The site on this lytic transglycosylase domain-containing protein from Acetobacteraceae posed a problem of mixed chemistry: a binder had to cover largely hydrophobic helices and loops while accommodating threonine hydroxyls and basic side chains. All structures and binding outcomes here were computed, not measured.

Target sequence: MSIPYLACMLTVSTAFGLPPRVLPAIQAVEGGKPGMESVNKNDSKDLGVMQINTLWVPVFSAKIGMKPEEIYKNLVEKPCFNIAIAGAIMKIYIDEAKGDIIKAIGYYHSHTPALSAQYQLRVARAAARLFAAIAPASSPSPSPSPSPSSSPAMVAAR

Starting 94-residue minibinder: DDDDDDFFGLSREERRFIRKLARAFGLKIPFRYFDRKLRGYSVEEKLLFGVFQYEVKNQGKSFRDLLRNEDDFDEEERRLLRRFAREFDDDDDD

Predicted complex (target, then binder):
Amino acid sequence: MSIPYLACMLTVSTAFGLPPRVLPAIQAVEGGKPGMESVNKNDSKDLGVMQINTLWVPVFSAKIGMKPEEIYKNLVEKPCFNIAIAGAIMKIYIDEAKGDIIKAIGYYHSHTPALSAQYQLRVARAAARLFAAIAPASSPSPSPSPSPSSSPAMVAAR
Amino acid sequence: DDDDDDFFGLSREERRFIRKLARAFGLKIPFRYFDRKLRGYSVEEKLLFGVFQYEVKNQGKSFRDLLRNEDDFDEEERRLLRRFAREFDDDDDD
Repeated sequence: MSIPYLACMLTVSTAFGLPPRVLPAIQAVEGGKPGMESVNKNDSKDLGVMQINTLWVPVFSAKIGMKPEEIYKNLVEKPCFNIAIAGAIMKIYIDEAKGDIIKAIGYYHSHTPALSAQYQLRVARAAARLFAAIAPASSPSPSPSPSPSSSPAMVAAR
Repeated sequence: DDDDDDFFGLSREERRFIRKLARAFGLKIPFRYFDRKLRGYSVEEKLLFGVFQYEVKNQGKSFRDLLRNEDDFDEEERRLLRRFAREFDDDDDD
């Protein structure tokens, strides 16, 4: 099993009550790395190993009393700091989804239903690949049917 | 005291930040409980504990209950599940 930052992901998952496969699977889908800053169309950025959007910086600055500039720098440069913030984001989304983990996973990417559903499938496939010895029972069983569509063709994704 | 770094091998700075962040959400981290109960397990075995415990907790099951579907697990996973059942199910009021 080759999961980057596994110790941090386990600790964070335990702290926030997350299924332990979720953060590793999201990381695999996002493909983020320390130092990475990915510019979005709205001029926000996705930062670091979990590709955390800069719109979260002021939220966590207010929540934990750390300066926004320090949060930004640490999200870019410190993998475990980044993963911990991602875990907290997932806690927020799980609460919003009233405990529905699959829905919360989709929210990590988008609240738009079609984009959320696509993301859920991508994360489920990544989890299955990473944890082949233990197939997640709650994972949708996507065939390797491609879901590269950026359209709401999810309804026709047979 | 809480700065010991033997939980999953994280640095003291990392543990301190995770604890601070979780506290901001009103959450408590049972680092000392997991350190005691999972001492001697590899990081991979601790990951599998997390996977199995999540299923147990969410479905109102025991580790022994997971073994009823033993075809879902390979030999090493089954051995680990039996060990978890021995060490943790009796703590959870089977």

Each step edited the parent, meaning the best design so far.

## Step 1: F17A, A22S

In silico, the F17A/A22S variant's affinity matched the parent's. In binder helix 1, F17 had rested against target I64, F81 and A84. Alanine met target M66 and F81, while S22 lost a marginal contact. The pose shifted and binder L21 reached target I64, perhaps compensating for the missing ring. Neither edit was kept.

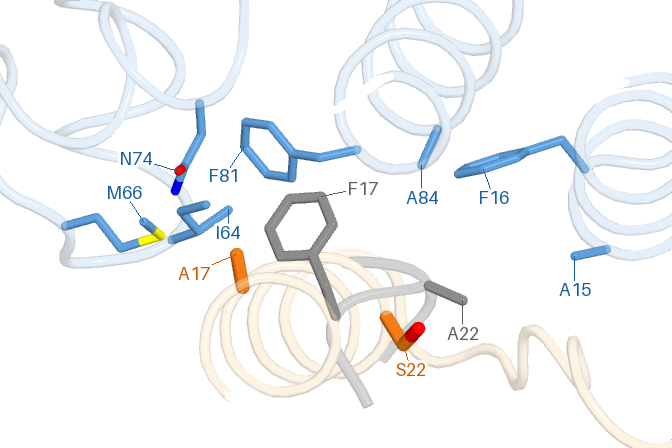
F17A and A22S near target F16, I64 and F81, with old side chains gray, new ones orange and target residues blue. Each close-up shows one of several predicted models, with close polar atoms joined by dashes; the description keeps to bonds found in a majority of the models.

## Step 2: F17Y, E77M

The F17Y/E77M variant showed far poorer predicted binding and was dropped. Tyrosine added a hydroxyl to a ring in hydrophobic surroundings, whereas binder E77, in helix 5, had made no lasting contact. The variant could not be placed reliably, leaving the cause unresolved.

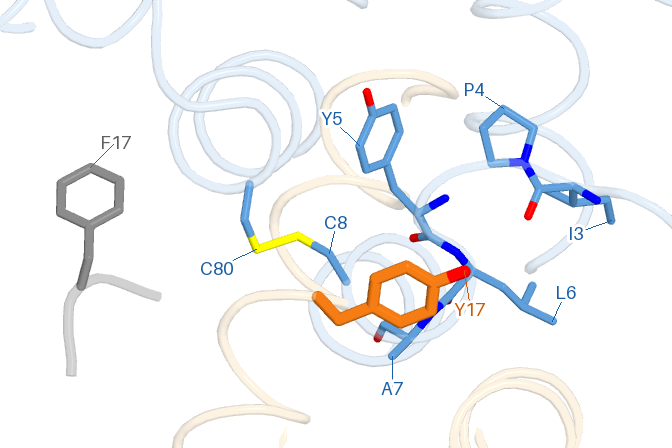
F17Y overlaid on the parent's pose, with target I3 through C8 and C80.

## Step 3: F8V, F17L

With F8V and F17L, the binder ranked alongside the parent in predicted binding. Shrinking binder loop residue F8 removed contacts with target A7, L10 and T11, while L17 met target M66, N74 and F81 in a shifted pose. A new hydrogen bond from binder E14 to the target C80 backbone may have offset the losses. The parent stayed.

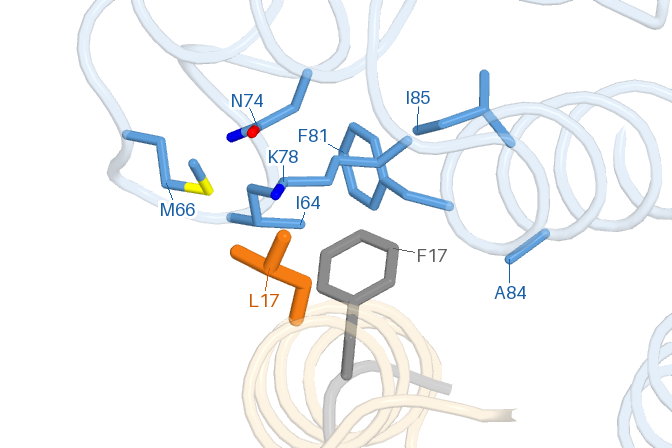
F17L among target I64, M66, N74 and F81.

## Step 4: R12K, V43E

Against the parent, R12K and V43E were predicted to improve binding. In binder helix 3, E43 preserved the contact with target L6 and accepted a hydrogen bond from the target I3 backbone, which valine's side chain could not do. Binder position 12 stayed off the interface, making E43 the likelier contributor, though it was not tested alone. Both edits were carried forward.

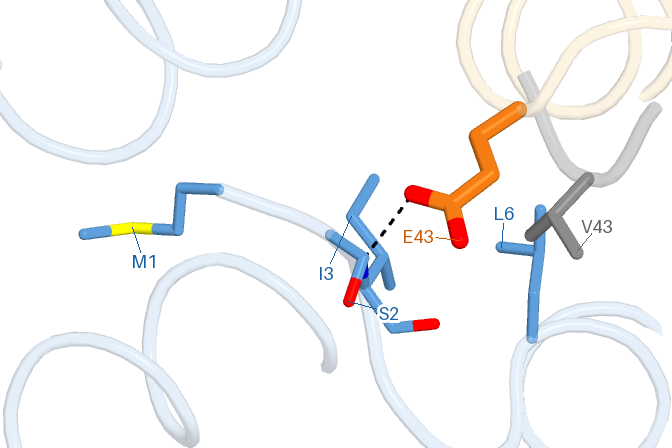
V43E near target I3 and L6, with the old binder laid onto the new pose.

## Step 5: V51Q, Q53R

Versus the parent, the V51Q/Q53R variant was modelled as the stronger binder. In helix 3, binder V51 had touched target P20 and R21. Glutamine retained only P20, and binder R53 newly grazed target T14. The pose moved, but these contacts did not explain the gain. Both edits were kept.

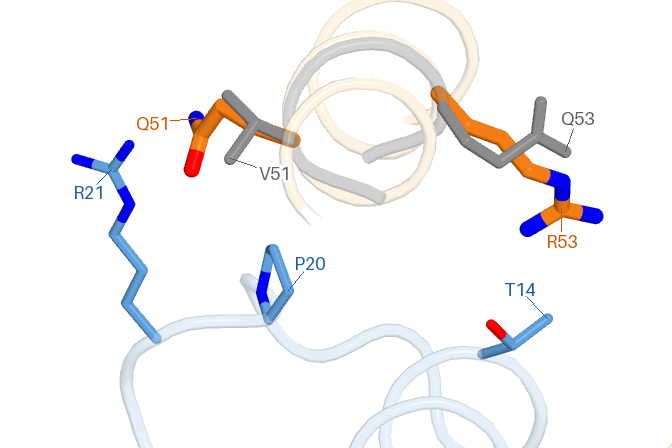
V51Q and Q53R near target T14, P20 and R21, with the old binder laid onto the new pose.

## Step 6: E75D, R78Y

With E75D and R78Y, the binder was expected to grip the target about as well as the parent. Neither helix 5 position engaged the target consistently before or after, which probably explained the indifference. The edits were set aside.

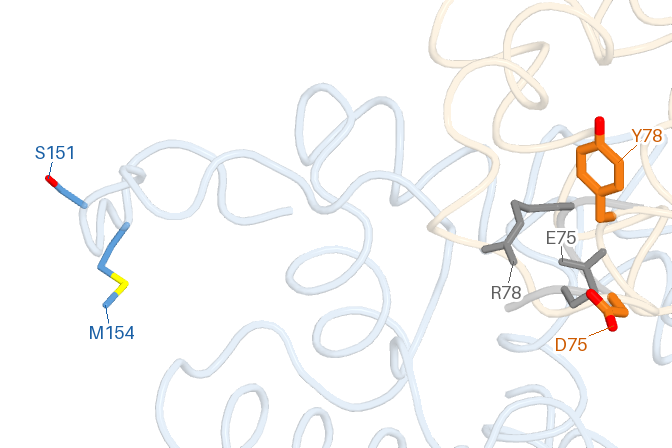
E75D and R78Y with target S151 and M154.

## Step 7: E45F, Y54I

The E45F/Y54I variant's computed affinity declined relative to the parent's. Binder Y54, in helix 3, had covered target loop residues G17, L18 and P19, whereas isoleucine met only target T14. Binder position 45 remained out of contact. A broad ring plausibly suited that loop better than a short, branched chain, although E45F could also have hurt. Both were discarded.

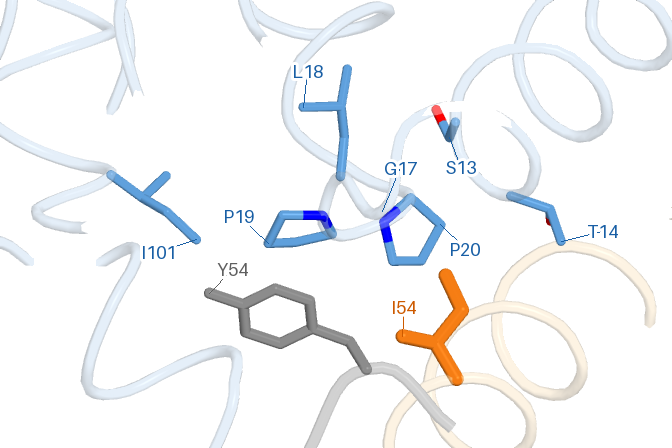
Y54I beside target T14, G17, L18 and P19.

## Step 8: F17L, Q51W

The F17L/Q51W variant showed much weaker modelled binding and was rejected. As the pose shifted, binder L17 gave up target I64, A84 and I85 for M66, while W51 kept target P20 and reached A157 and R158. Since F17L had been tolerated in step 3, albeit with another partner, the bulky indole was the likelier cause.

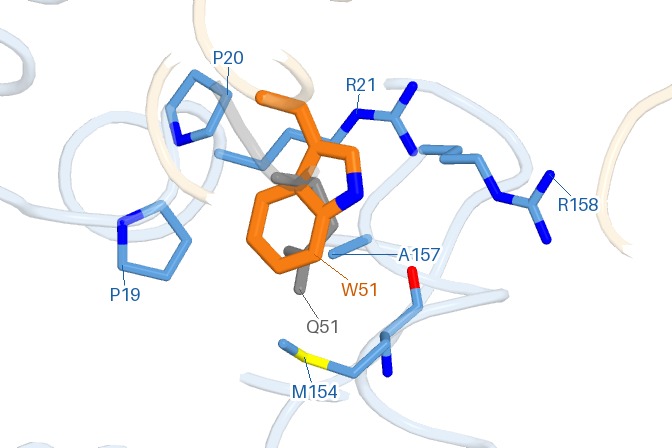
Q51W with target P20, R21, A157 and R158.

## Step 9: E13Q, F17W

With E13Q and F17W, predicted binding ranked level with the parent's. Neutralizing binder E13, in helix 1, removed its salt bridge to target K78. W17 lay against that lysine and target F81 but left I64, A84 and I85. Binder K20 and L21 picked up target I64, possibly balancing the exchange. Neither edit was retained.

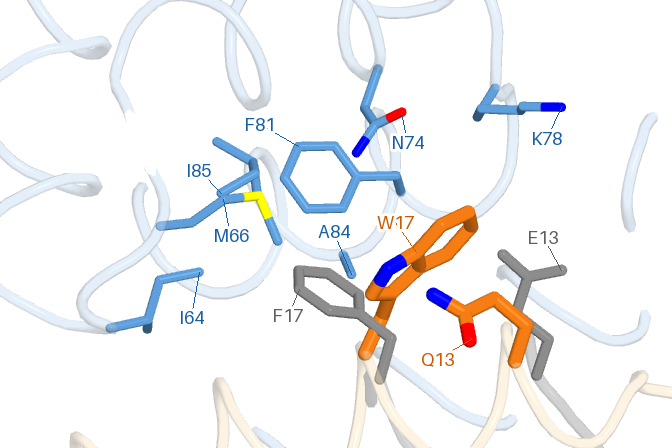
F17W and E13Q near target I64, K78 and F81.

## Step 10: E75N, R82K

E75N and R82K were predicted to leave binding unchanged against the parent. One removed a negative charge from binder helix 5 and the other conserved a positive one, but neither position held a persistent target contact in either design. The parent stood.

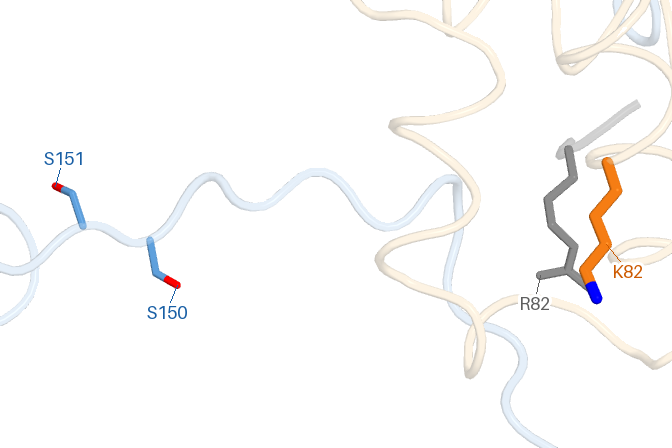
R82K with target S150 and S151.

## Step 11: A24L, K46F

Versus the parent, the A24L/K46F variant was computed to bind more strongly. In binder helix 1, L24 kept alanine's packing and backbone hydrogen bond with target K63 and extended to I64. In helix 3, F46 settled against target L10, which lysine had only brushed. The pose shifted and the salt bridge to target K78 disappeared, suggesting that added hydrophobic burial outweighed it. The pair was adopted.

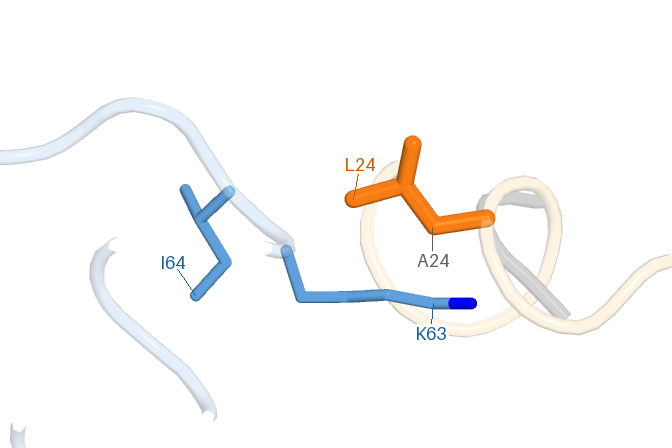
A24L beside target K63 and I64.

## Step 12: F34W, G50S

With F34W and G50S, the binder's predicted grip improved on the parent's. In binder helix 2, W34 reached target T14, where the parent's phenylalanine had made no regular contact. In helix 3, S50 hydrogen-bonded to that threonine and sat against target P20, which glycine had scarcely reached. Either edit could have helped by filling space around target T14, and both were kept.

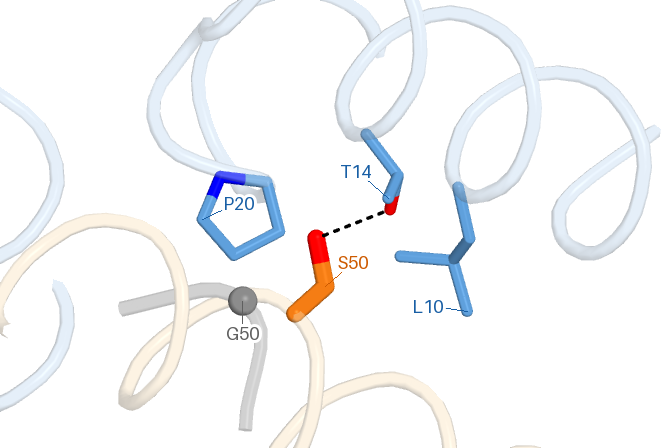
G50S with target L10, T14 and P20.

## Step 13: L27V, E43V

In silico, the L27V/E43V variant's affinity fell below the parent's. Binder loop residue L27 had leaned on target F16, but the shorter valine merely skimmed target A15. Binder position 43 touched target L6 either way, and its earlier hydrogen bond was already absent in the parent. Lost packing on target F16 was a plausible cause, though reversing V43E may have contributed. Both edits were dropped.

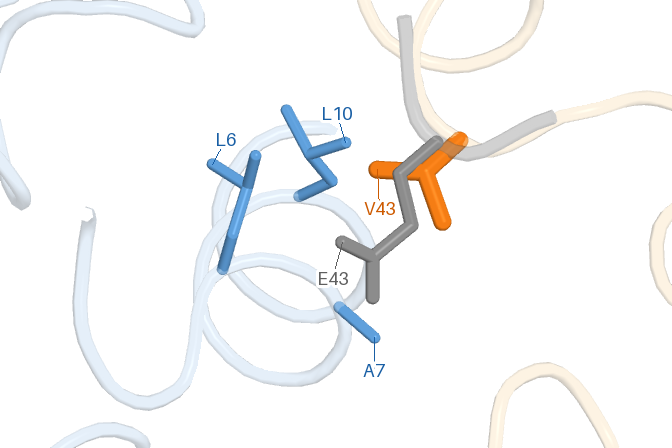
E43V near target L6, A7 and L10.

## Step 14: E43P, S50L

The E43P/S50L variant showed a large loss of predicted binding. Binder P43 hardly reached target L6 and L10. L50 kept target P20 and added L10 but could not hydrogen-bond to T14, while binder R53 and Y54 lost target T14 and G17, respectively. Leucine may have crowded this face, or proline may have distorted helix 3. Neither was retained.

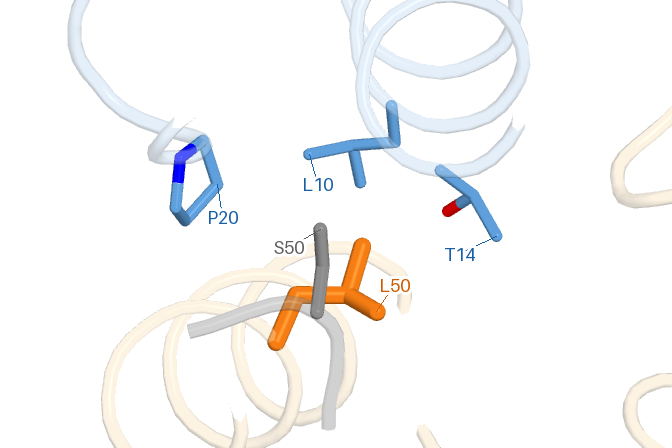
S50L with target L10, T14 and P20.

## Step 15: F46L, Q51V

With F46L and Q51V, the binder ranked below the parent in predicted affinity. Binder L46 still touched target L10, and V51 added target R21 to P20, but binder W34 lost target T14. A smaller hydrophobic surface at 46 or the loss of glutamine at 51 might have mattered; their own contacts did not settle it. The parent remained.

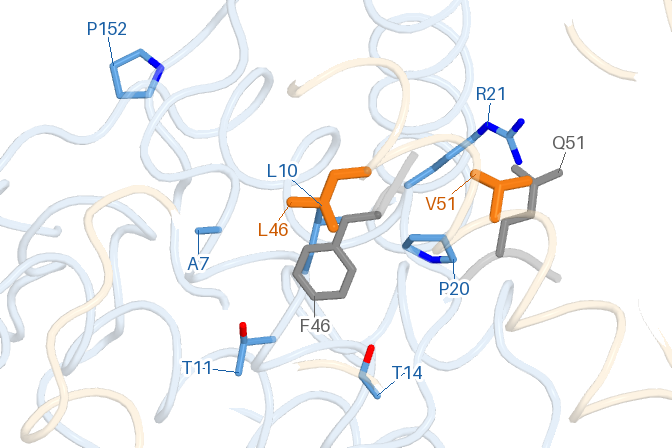
Q51V and F46L near target L10, P20 and R21.

## Step 16: L47Y, F49W

Against the parent, L47Y and F49W were predicted to strengthen binding. In binder helix 3, Y47 retained leucine's contacts with target L10 and F131, added P20 and I134, and hydrogen-bonded to R21. W49 reached target T14, which phenylalanine had not. Broader aromatic coverage apparently outweighed the loss of binder S50's hydrogen bond to that threonine. Both edits were kept.

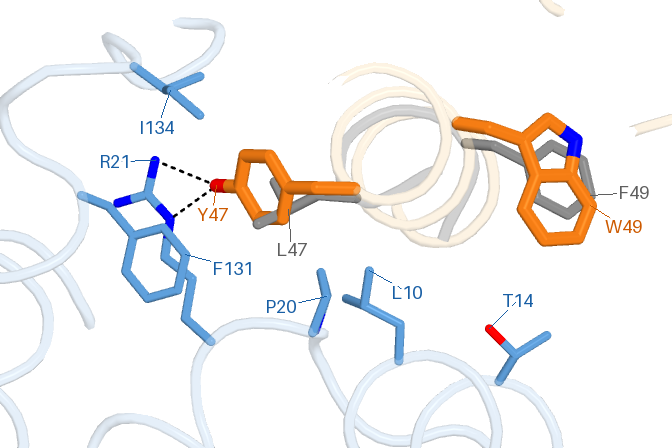
L47Y and F49W among target L10, T14, P20, R21, F131 and I134.

## The resulting design

The step 16 variant was the best overall, with far better predicted binding than the start and a confidently modelled interface. It carried R12K, A24L, F34W, V43E, K46F, L47Y, F49W, G50S, V51Q and Q53R.

Final sequence: DDDDDDFFGLSKEERRFIRKLARLFGLKIPFRYWDRKLRGYSEEEFYLWSQFRYEVKNQGKSFRDLLRNEDDFDEEERRLLRRFAREFDDDDDD

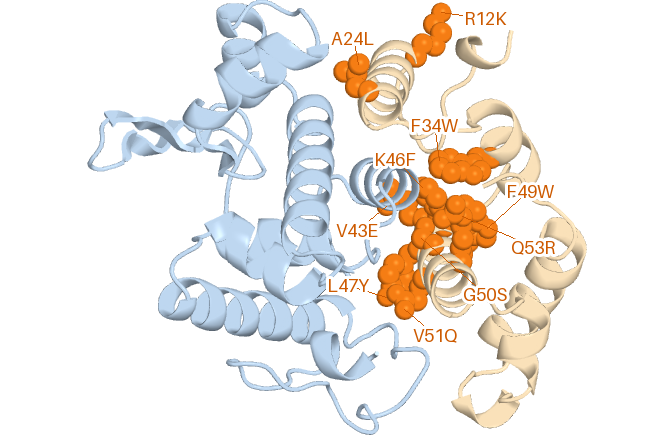
The final complex, with the target pale blue, the binder pale orange and side chains that differ from the start as orange spheres.

## What the predictions favored

The predictions favored hydrophobic coverage by two binder helices. On helix 1, F17, L21, L24 and F25 covered the patch around target F16, I64, F81 and A88, supported by loop residue L27. Binder position 17 tolerated alanine, leucine or tryptophan in some pairings.

On helix 3, the models preferred aromatics at 46, 47, 49 and 54, spanning target L10, T14 and the G17 to P20 loop, with W34 joining from helix 2. Binder Y47 offered both a ring for packing and a hydroxyl for target R21. Among these rings, the favored residues were polar: glutamate at 43, a small serine at 50, glutamine at 51 and arginine at 53.

Because edits came in pairs, individual preferences remained inferences. Edits confined to helix 5 brought no gain, and the predictions argued against shortening binder residues 27, 46 or 54, placing proline at 43, pairing F17Y with E77M, or putting bulky hydrophobic side chains at 50 or 51.